A tyrosine, set between a leucine and an isoleucine on a strand near the N terminus, is the only aromatic residue of the site examined here. The target is the probable chemoreceptor glutamine deamidase CheD from Bacteria division CPR2, and the binder is a 125-residue nanobody. All structures and binding outcomes are computer predictions, not measurements.

Target sequence: MESIEVGMGKLYIAEAPLTLSTSGIGSCIAVCLWSQATKIGGLAHVMLPKRPEGLANLTECDLRYSDVSIHLMVRELESRGVAKSGLIAKIVGGASMFPGLQARSQQMGQKNIEAVKQILEELKIPLSASEIGGTAGRAVSFDIANGIVTVRMTI

Starting nanobody: DVQLVESGGGLVQPGGSLRLSCAASGRTLSTYATGWFRQAPGKEREFVVAIRWNGNTYDAVSLEGRFTISRDNAKNTVYLQINSLRPEDTAVYYCASERVWFSLDPGFEGNYAYWGQGTLVTVSS

Nanobody numbering is sequential and follows no antibody scheme. Each round applies one or more swaps to the parent, the best design so far. The starting design has no reliably modelled position on the target.

## Round 1: R99T + S103L

Under R99T + S103L, predicted interaction with the target is disfavoured. The swaps remove a positive charge from CDR3 and add a hydrophobic side chain. Neither design docks reliably, so contacts cannot explain the result, and the parent stays.

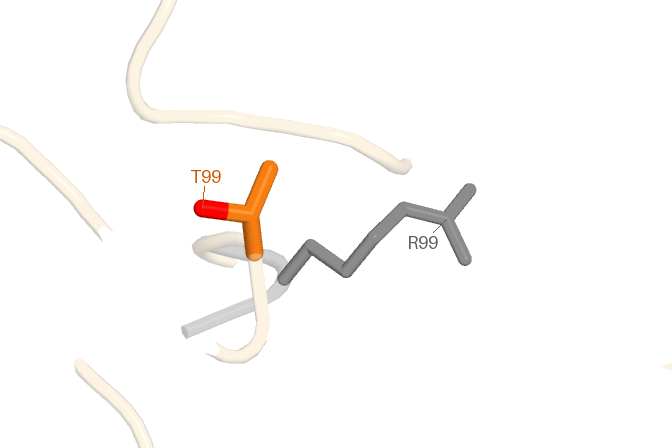
R99T is shown with the old binder overlaid on the new pose and no target residue in range; close-ups colour old side chains gray, new ones orange and target residues blue. Throughout, dashed lines are the polar contacts of just the one model drawn; the text counts only contacts that most of the models share.

## Round 2: W53F + V100I

The W53F + V100I variant is a weaker predicted binder than the parent. It has a smaller ring in CDR2 and a larger branched side chain in CDR3. Its placement remains uncertain, and both swaps are dropped.

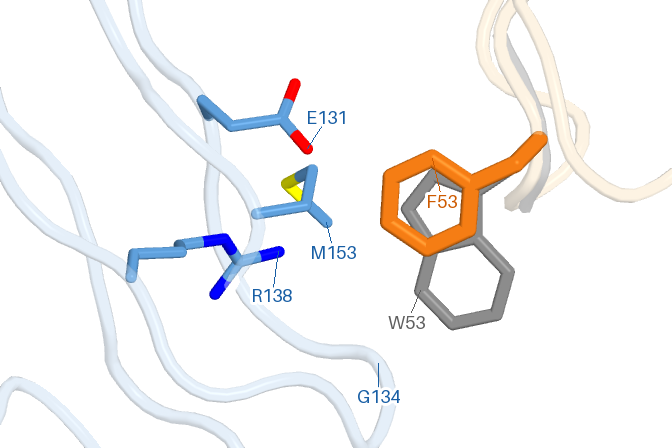
W53F is shown near target E131, G134, R138 and M153, with the old binder overlaid on the new pose.

## Round 3: F102L

Introducing F102L decreases predicted affinity. This CDR3 position stays hydrophobic but loses its ring, and no dependable interface is available to show why that matters. F102 is retained.

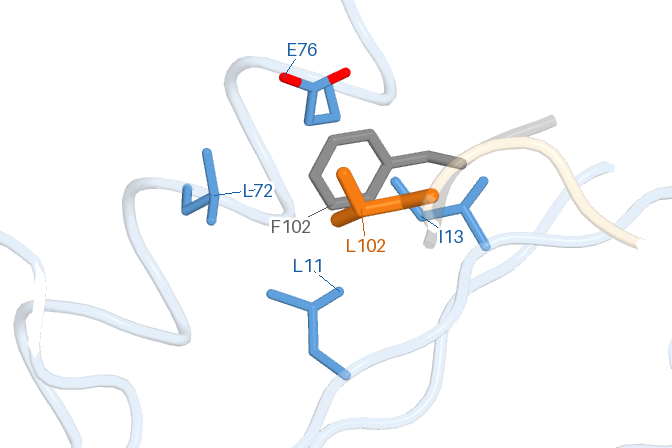
F102L is shown with target L11, I13, L72 and E76.

## Round 4: R99Y + W101Q

With R99Y + W101Q introduced, computed affinity falls. CDR3 trades a charge for a ring at 99, and a ring for a polar amide at 101. The binding geometry is still unresolved, and neither swap is kept.

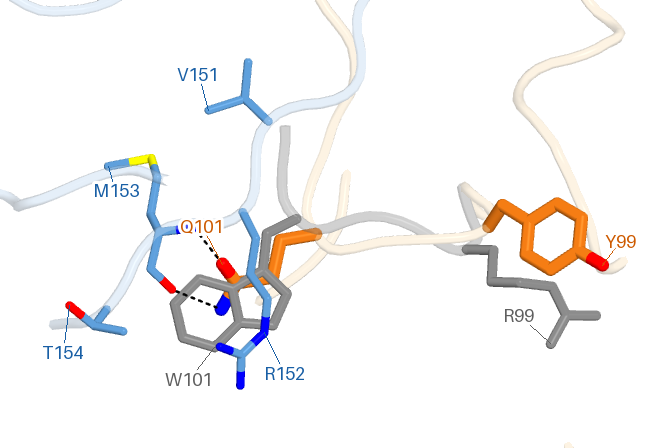
R99Y + W101Q is shown near target V151, R152, M153 and T154, with the old binder overlaid on the new pose.

## Round 5: R99L + N111I

R99L + N111I appears unfavourable to predicted binding. Making these CDR3 positions hydrophobic yields no settled complex, and the parent is unchanged.

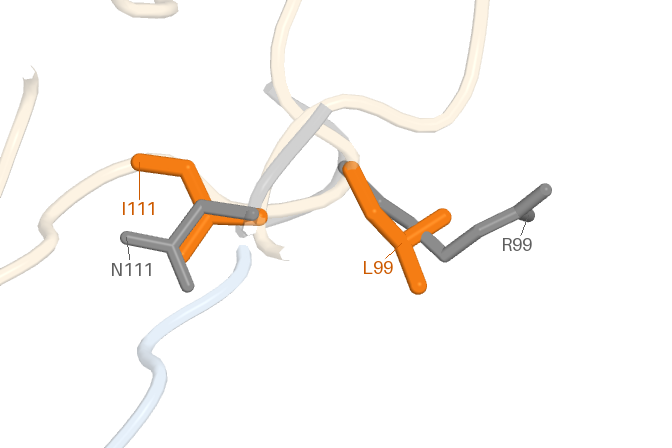
R99L + N111I is shown with the old binder overlaid on the new pose and no target residue close enough to draw.

## Round 6: S103E

Under S103E, modelled interaction is disfavoured. A small hydroxyl side chain in CDR3 becomes a longer acidic one, with no partner identifiable for either. Serine stays.

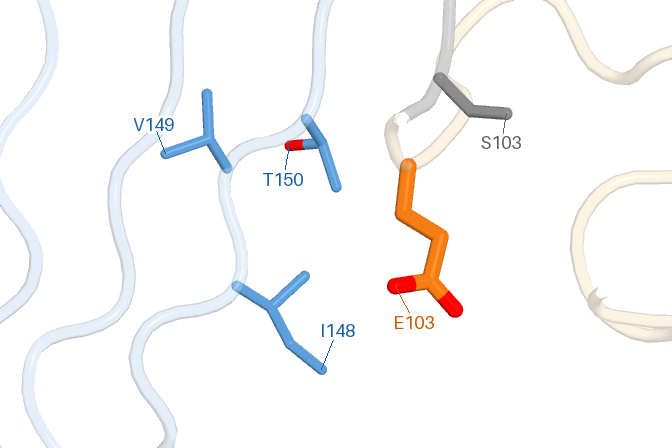
S103E is shown near target I148, V149 and T150, with the old binder overlaid on the new pose.

## Round 7: F102W

Set against the parent, F102W is expected to bind more weakly. The larger ring, like the earlier leucine, leaves the nanobody without a trustworthy placement and is discarded.

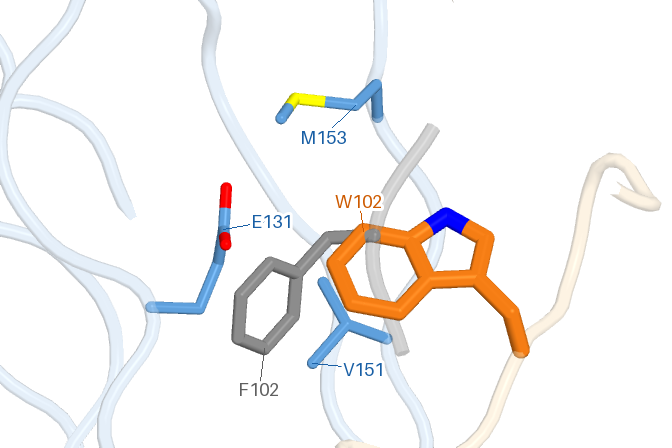
F102W is shown near target E131, V151 and M153, with the old binder overlaid on the new pose.

## Round 8: F102K

Introducing F102K lowers computed affinity. Phenylalanine thus outperforms aliphatic, larger aromatic and positively charged replacements in this parent, although no contacts establish why. It remains in place.

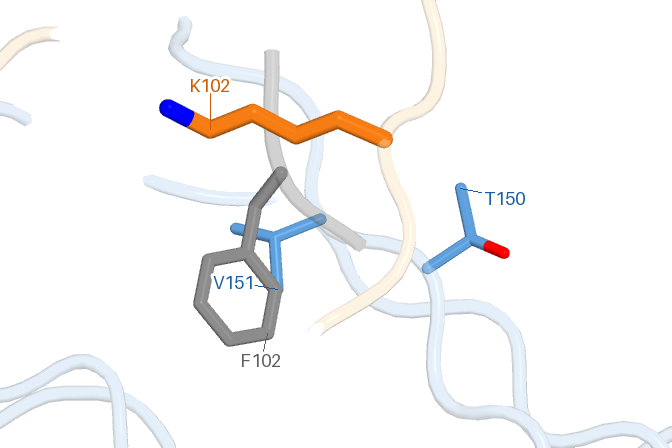
F102K is shown near target T150 and V151, with the old binder overlaid on the new pose.

## Round 9: L104K

With L104K, predicted affinity drops. A flexible, charged side chain replaces a hydrophobic one in CDR3, and docking stays ambiguous. The starting design is still the parent.

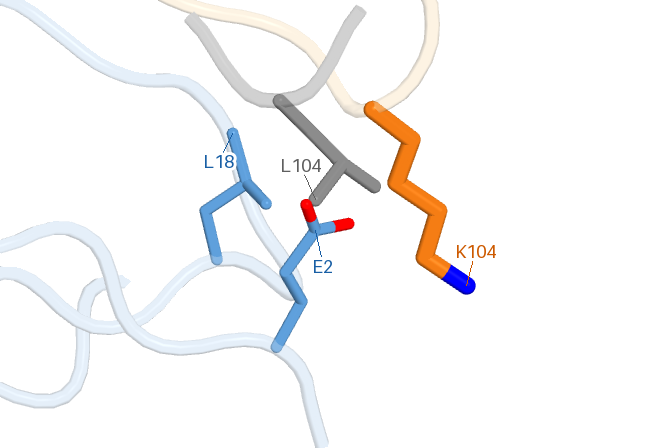
L104K is shown near target E2 and L18, with the old binder overlaid on the new pose.

## Round 10: W101I

W101I proves favourable to predicted binding. Where the tryptophan design has no defined position, this one docks with confidence. Binder I101 in CDR3 packs against target I13, A14, E15, I40 and R80. It also forms a main-chain to main-chain hydrogen bond with I13 and a backbone hydrogen bond to R80.

Isoleucine is compact and well suited to extended backbones, so it plausibly lets the loop lie along the target strand where tryptophan is too bulky. This variant becomes the parent.

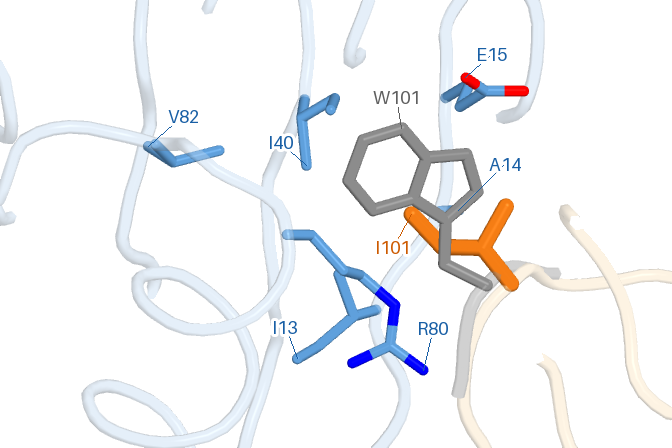
W101I is shown with target I13, A14, E15, I40, R80 and V82.

## Round 11: I101F + L104I

Under I101F + L104I, predicted interaction is disfavoured. Binder F101 keeps the same packing partners and the bond to target I13, but loses the hydrogen bond to R80. At binder 104, leucine touches target K10, L11 and L63, whereas isoleucine reaches only L63. Either loss could be responsible, and both swaps are dropped.

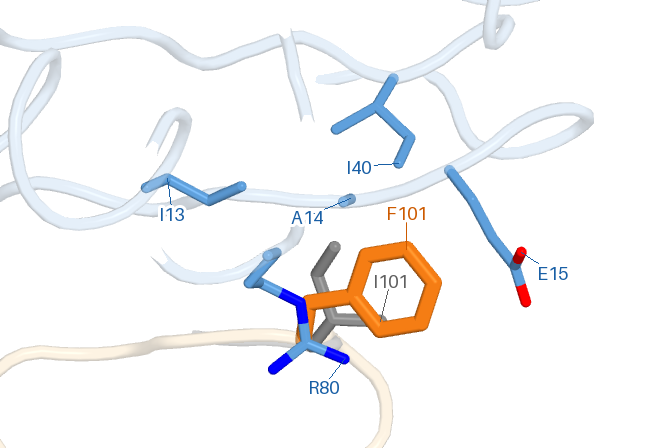
I101F is shown with target I13, A14, E15, I40 and R80.

## Round 12: L104H

The L104H variant is a stronger predicted binder than the parent. Binder H104 still packs against target K10 and L63, gives up L11, and adds a hydrogen bond to K10. A ring that can both pack and hydrogen bond may suit this partly polar spot better than leucine does. H104 is carried forward.

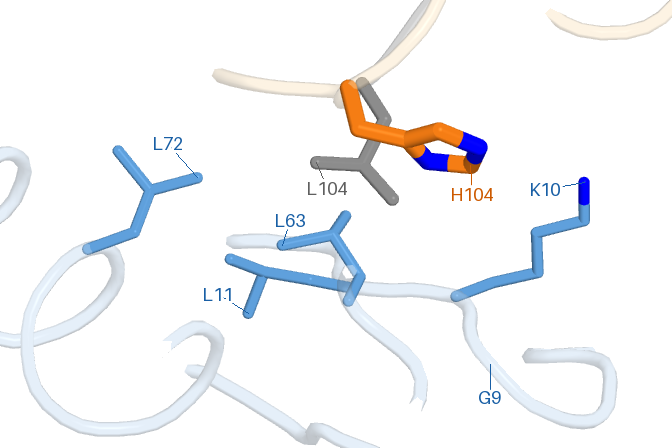
L104H is shown with target G9, K10, L11, L63 and L72.

## Round 13: T31R + N111D

Introducing T31R + N111D increases predicted affinity. In CDR1, T31 has no consistent partner, whereas the longer, positive R31 forms a salt bridge with target E15. Neighbouring binder Y32 now packs against E15 too. In CDR3, D111 preserves the hydrogen bond and packing that N111 makes with target Y12.

The new charge pair is a plausible source of the gain, but aspartate may also be a better acceptor for the tyrosine hydroxyl, and neither swap is tested alone. Both enter the parent.

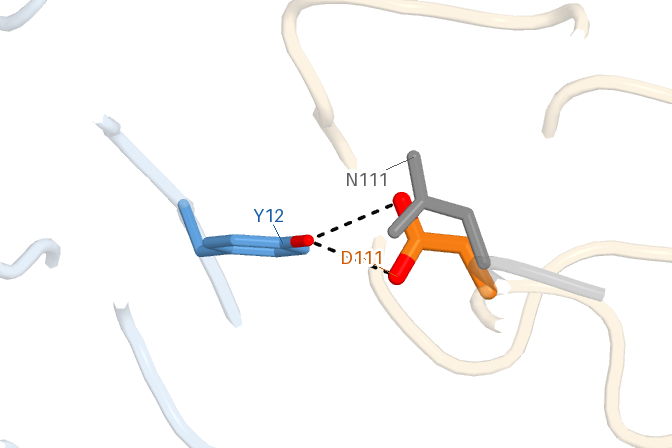
N111D is shown with target Y12.

## Round 14: V100I + H104L

With V100I + H104L introduced, computed affinity falls sharply. Binder I100 retains valine's contacts with target I4 and Y12 and adds A14. At 104, both residues touch only target L63, as the histidine's bond to K10 is not seen in the current parent. These contacts do not account for so large a loss. The pair is rejected.

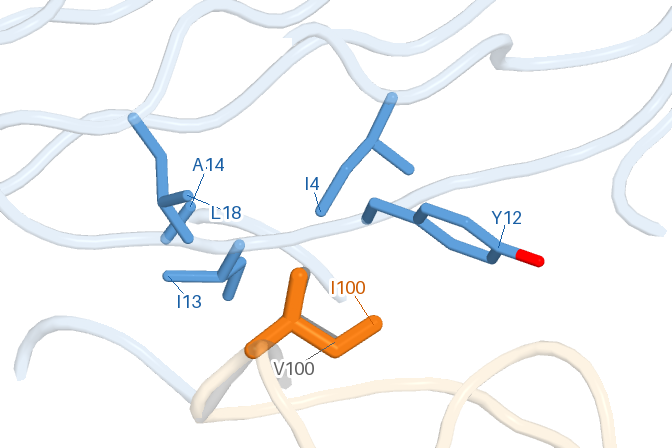
V100I is shown with target I4, Y12, I13, A14 and L18.

## Round 15: V100I

V100I alone appears unfavourable to predicted binding, though less so than the pair. Both side chains pack against target I4 and Y12. The extra carbon gains no new partner and may crowd a space that valine already fills. V100 stays.

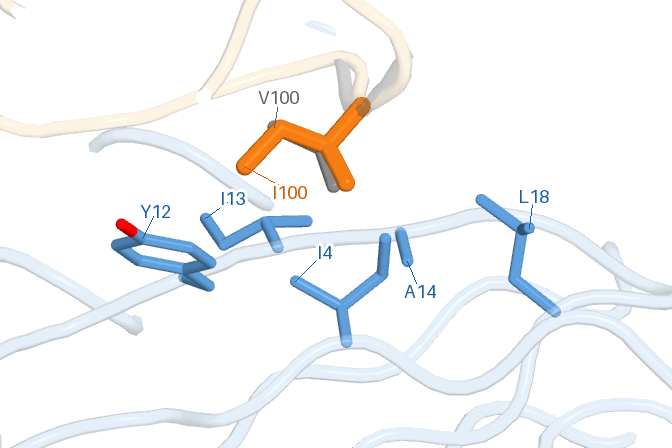
V100I, made alone, is shown with target I4, Y12, I13, A14 and L18.

## Round 16: H104L

Under H104L alone, modelled interaction is disfavoured, again by less than with the pair. Contact with target L63 persists, but binder Y32 no longer packs against target E15, which hints at a shift elsewhere in the interface. Histidine is retained, and both swaps of round 14 probably contribute to that larger loss.

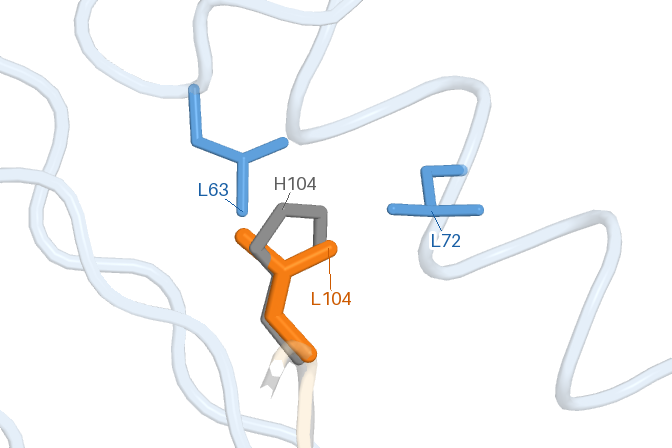
H104L is shown with target L63 and L72.

## Round 17: R99N + V100I

The R99N + V100I variant is a weaker predicted binder than the parent. Binder R99 forms a salt bridge with target E2 and packs against E2, I4 and L18. The short, neutral N99 loses E2 and only grazes the other two. I100 keeps valine's partners, while binder Y32 loses its packing against target E15.

Losing arginine's charge and reach is probably costly, but V100I is unfavourable by itself, so the share due to R99N is unknown. Neither swap is kept.

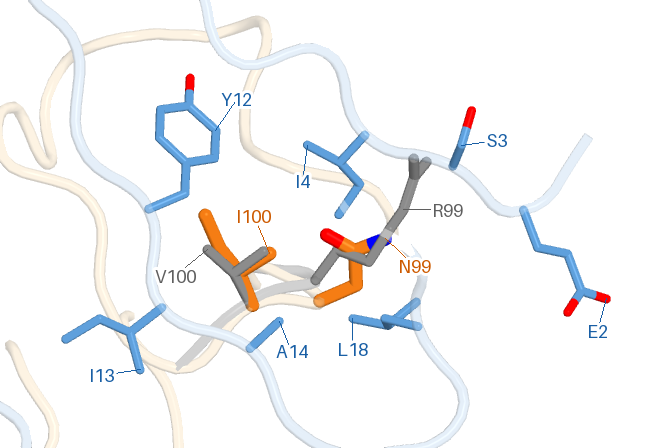
R99N + V100I is shown with target E2, S3, I4, Y12, I13, A14 and L18.

## Overall best design

The best design is that of round 13, carrying T31R + W101I + L104H + N111D. It has a confidently modelled interface and is predicted to bind far better than the start.

Final sequence: DVQLVESGGGLVQPGGSLRLSCAASGRTLSRYATGWFRQAPGKEREFVVAIRWNGNTYDAVSLEGRFTISRDNAKNTVYLQINSLRPEDTAVYYCASERVIFSHDPGFEGDYAYWGQGTLVTVSS

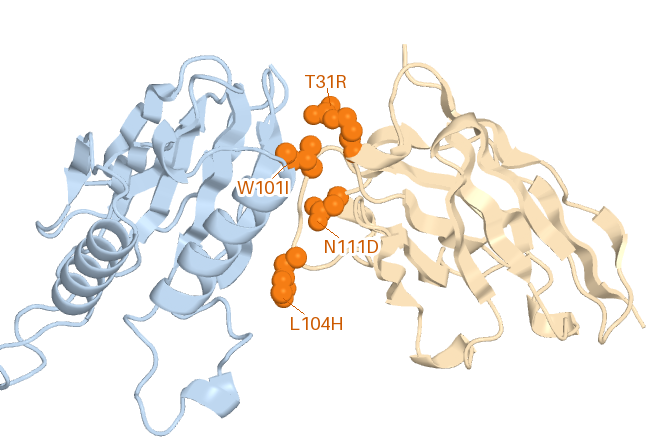
The whole final complex is shown with the target pale blue, the binder pale orange and side chains that differ from the start as orange spheres.

## What the target wants from a binder

The predictions favour a CDR3 that lies along the target strand from L11 to E15, with binder I101 and F102 both making main-chain hydrogen bonds to target I13. Position 101 does best with a compact, branched hydrophobic side chain. F102 packs against target L11, I13, L72 and E76, although its alternatives are tested only before a pose emerges.

Around this core, the models prefer valine at binder 100, against target I4 and Y12, and histidine at 104, beside target L63. Target Y12 also packs against binder S103 and hydrogen bonds with D111. Long, positive side chains suit the target's glutamates, with binder R31 pairing with E15 and R99 with E2, though neither is tested in isolation. Binder Y32 adds packing and a hydrogen bond at E15, and W53 rests on the target helix at S79 and R80.

The predictions argue against tryptophan at binder 101, isoleucine at 100 and leucine at 104, especially the last two together. With less certainty, they also disfavour phenylalanine at 101 and replacing R99 or F102.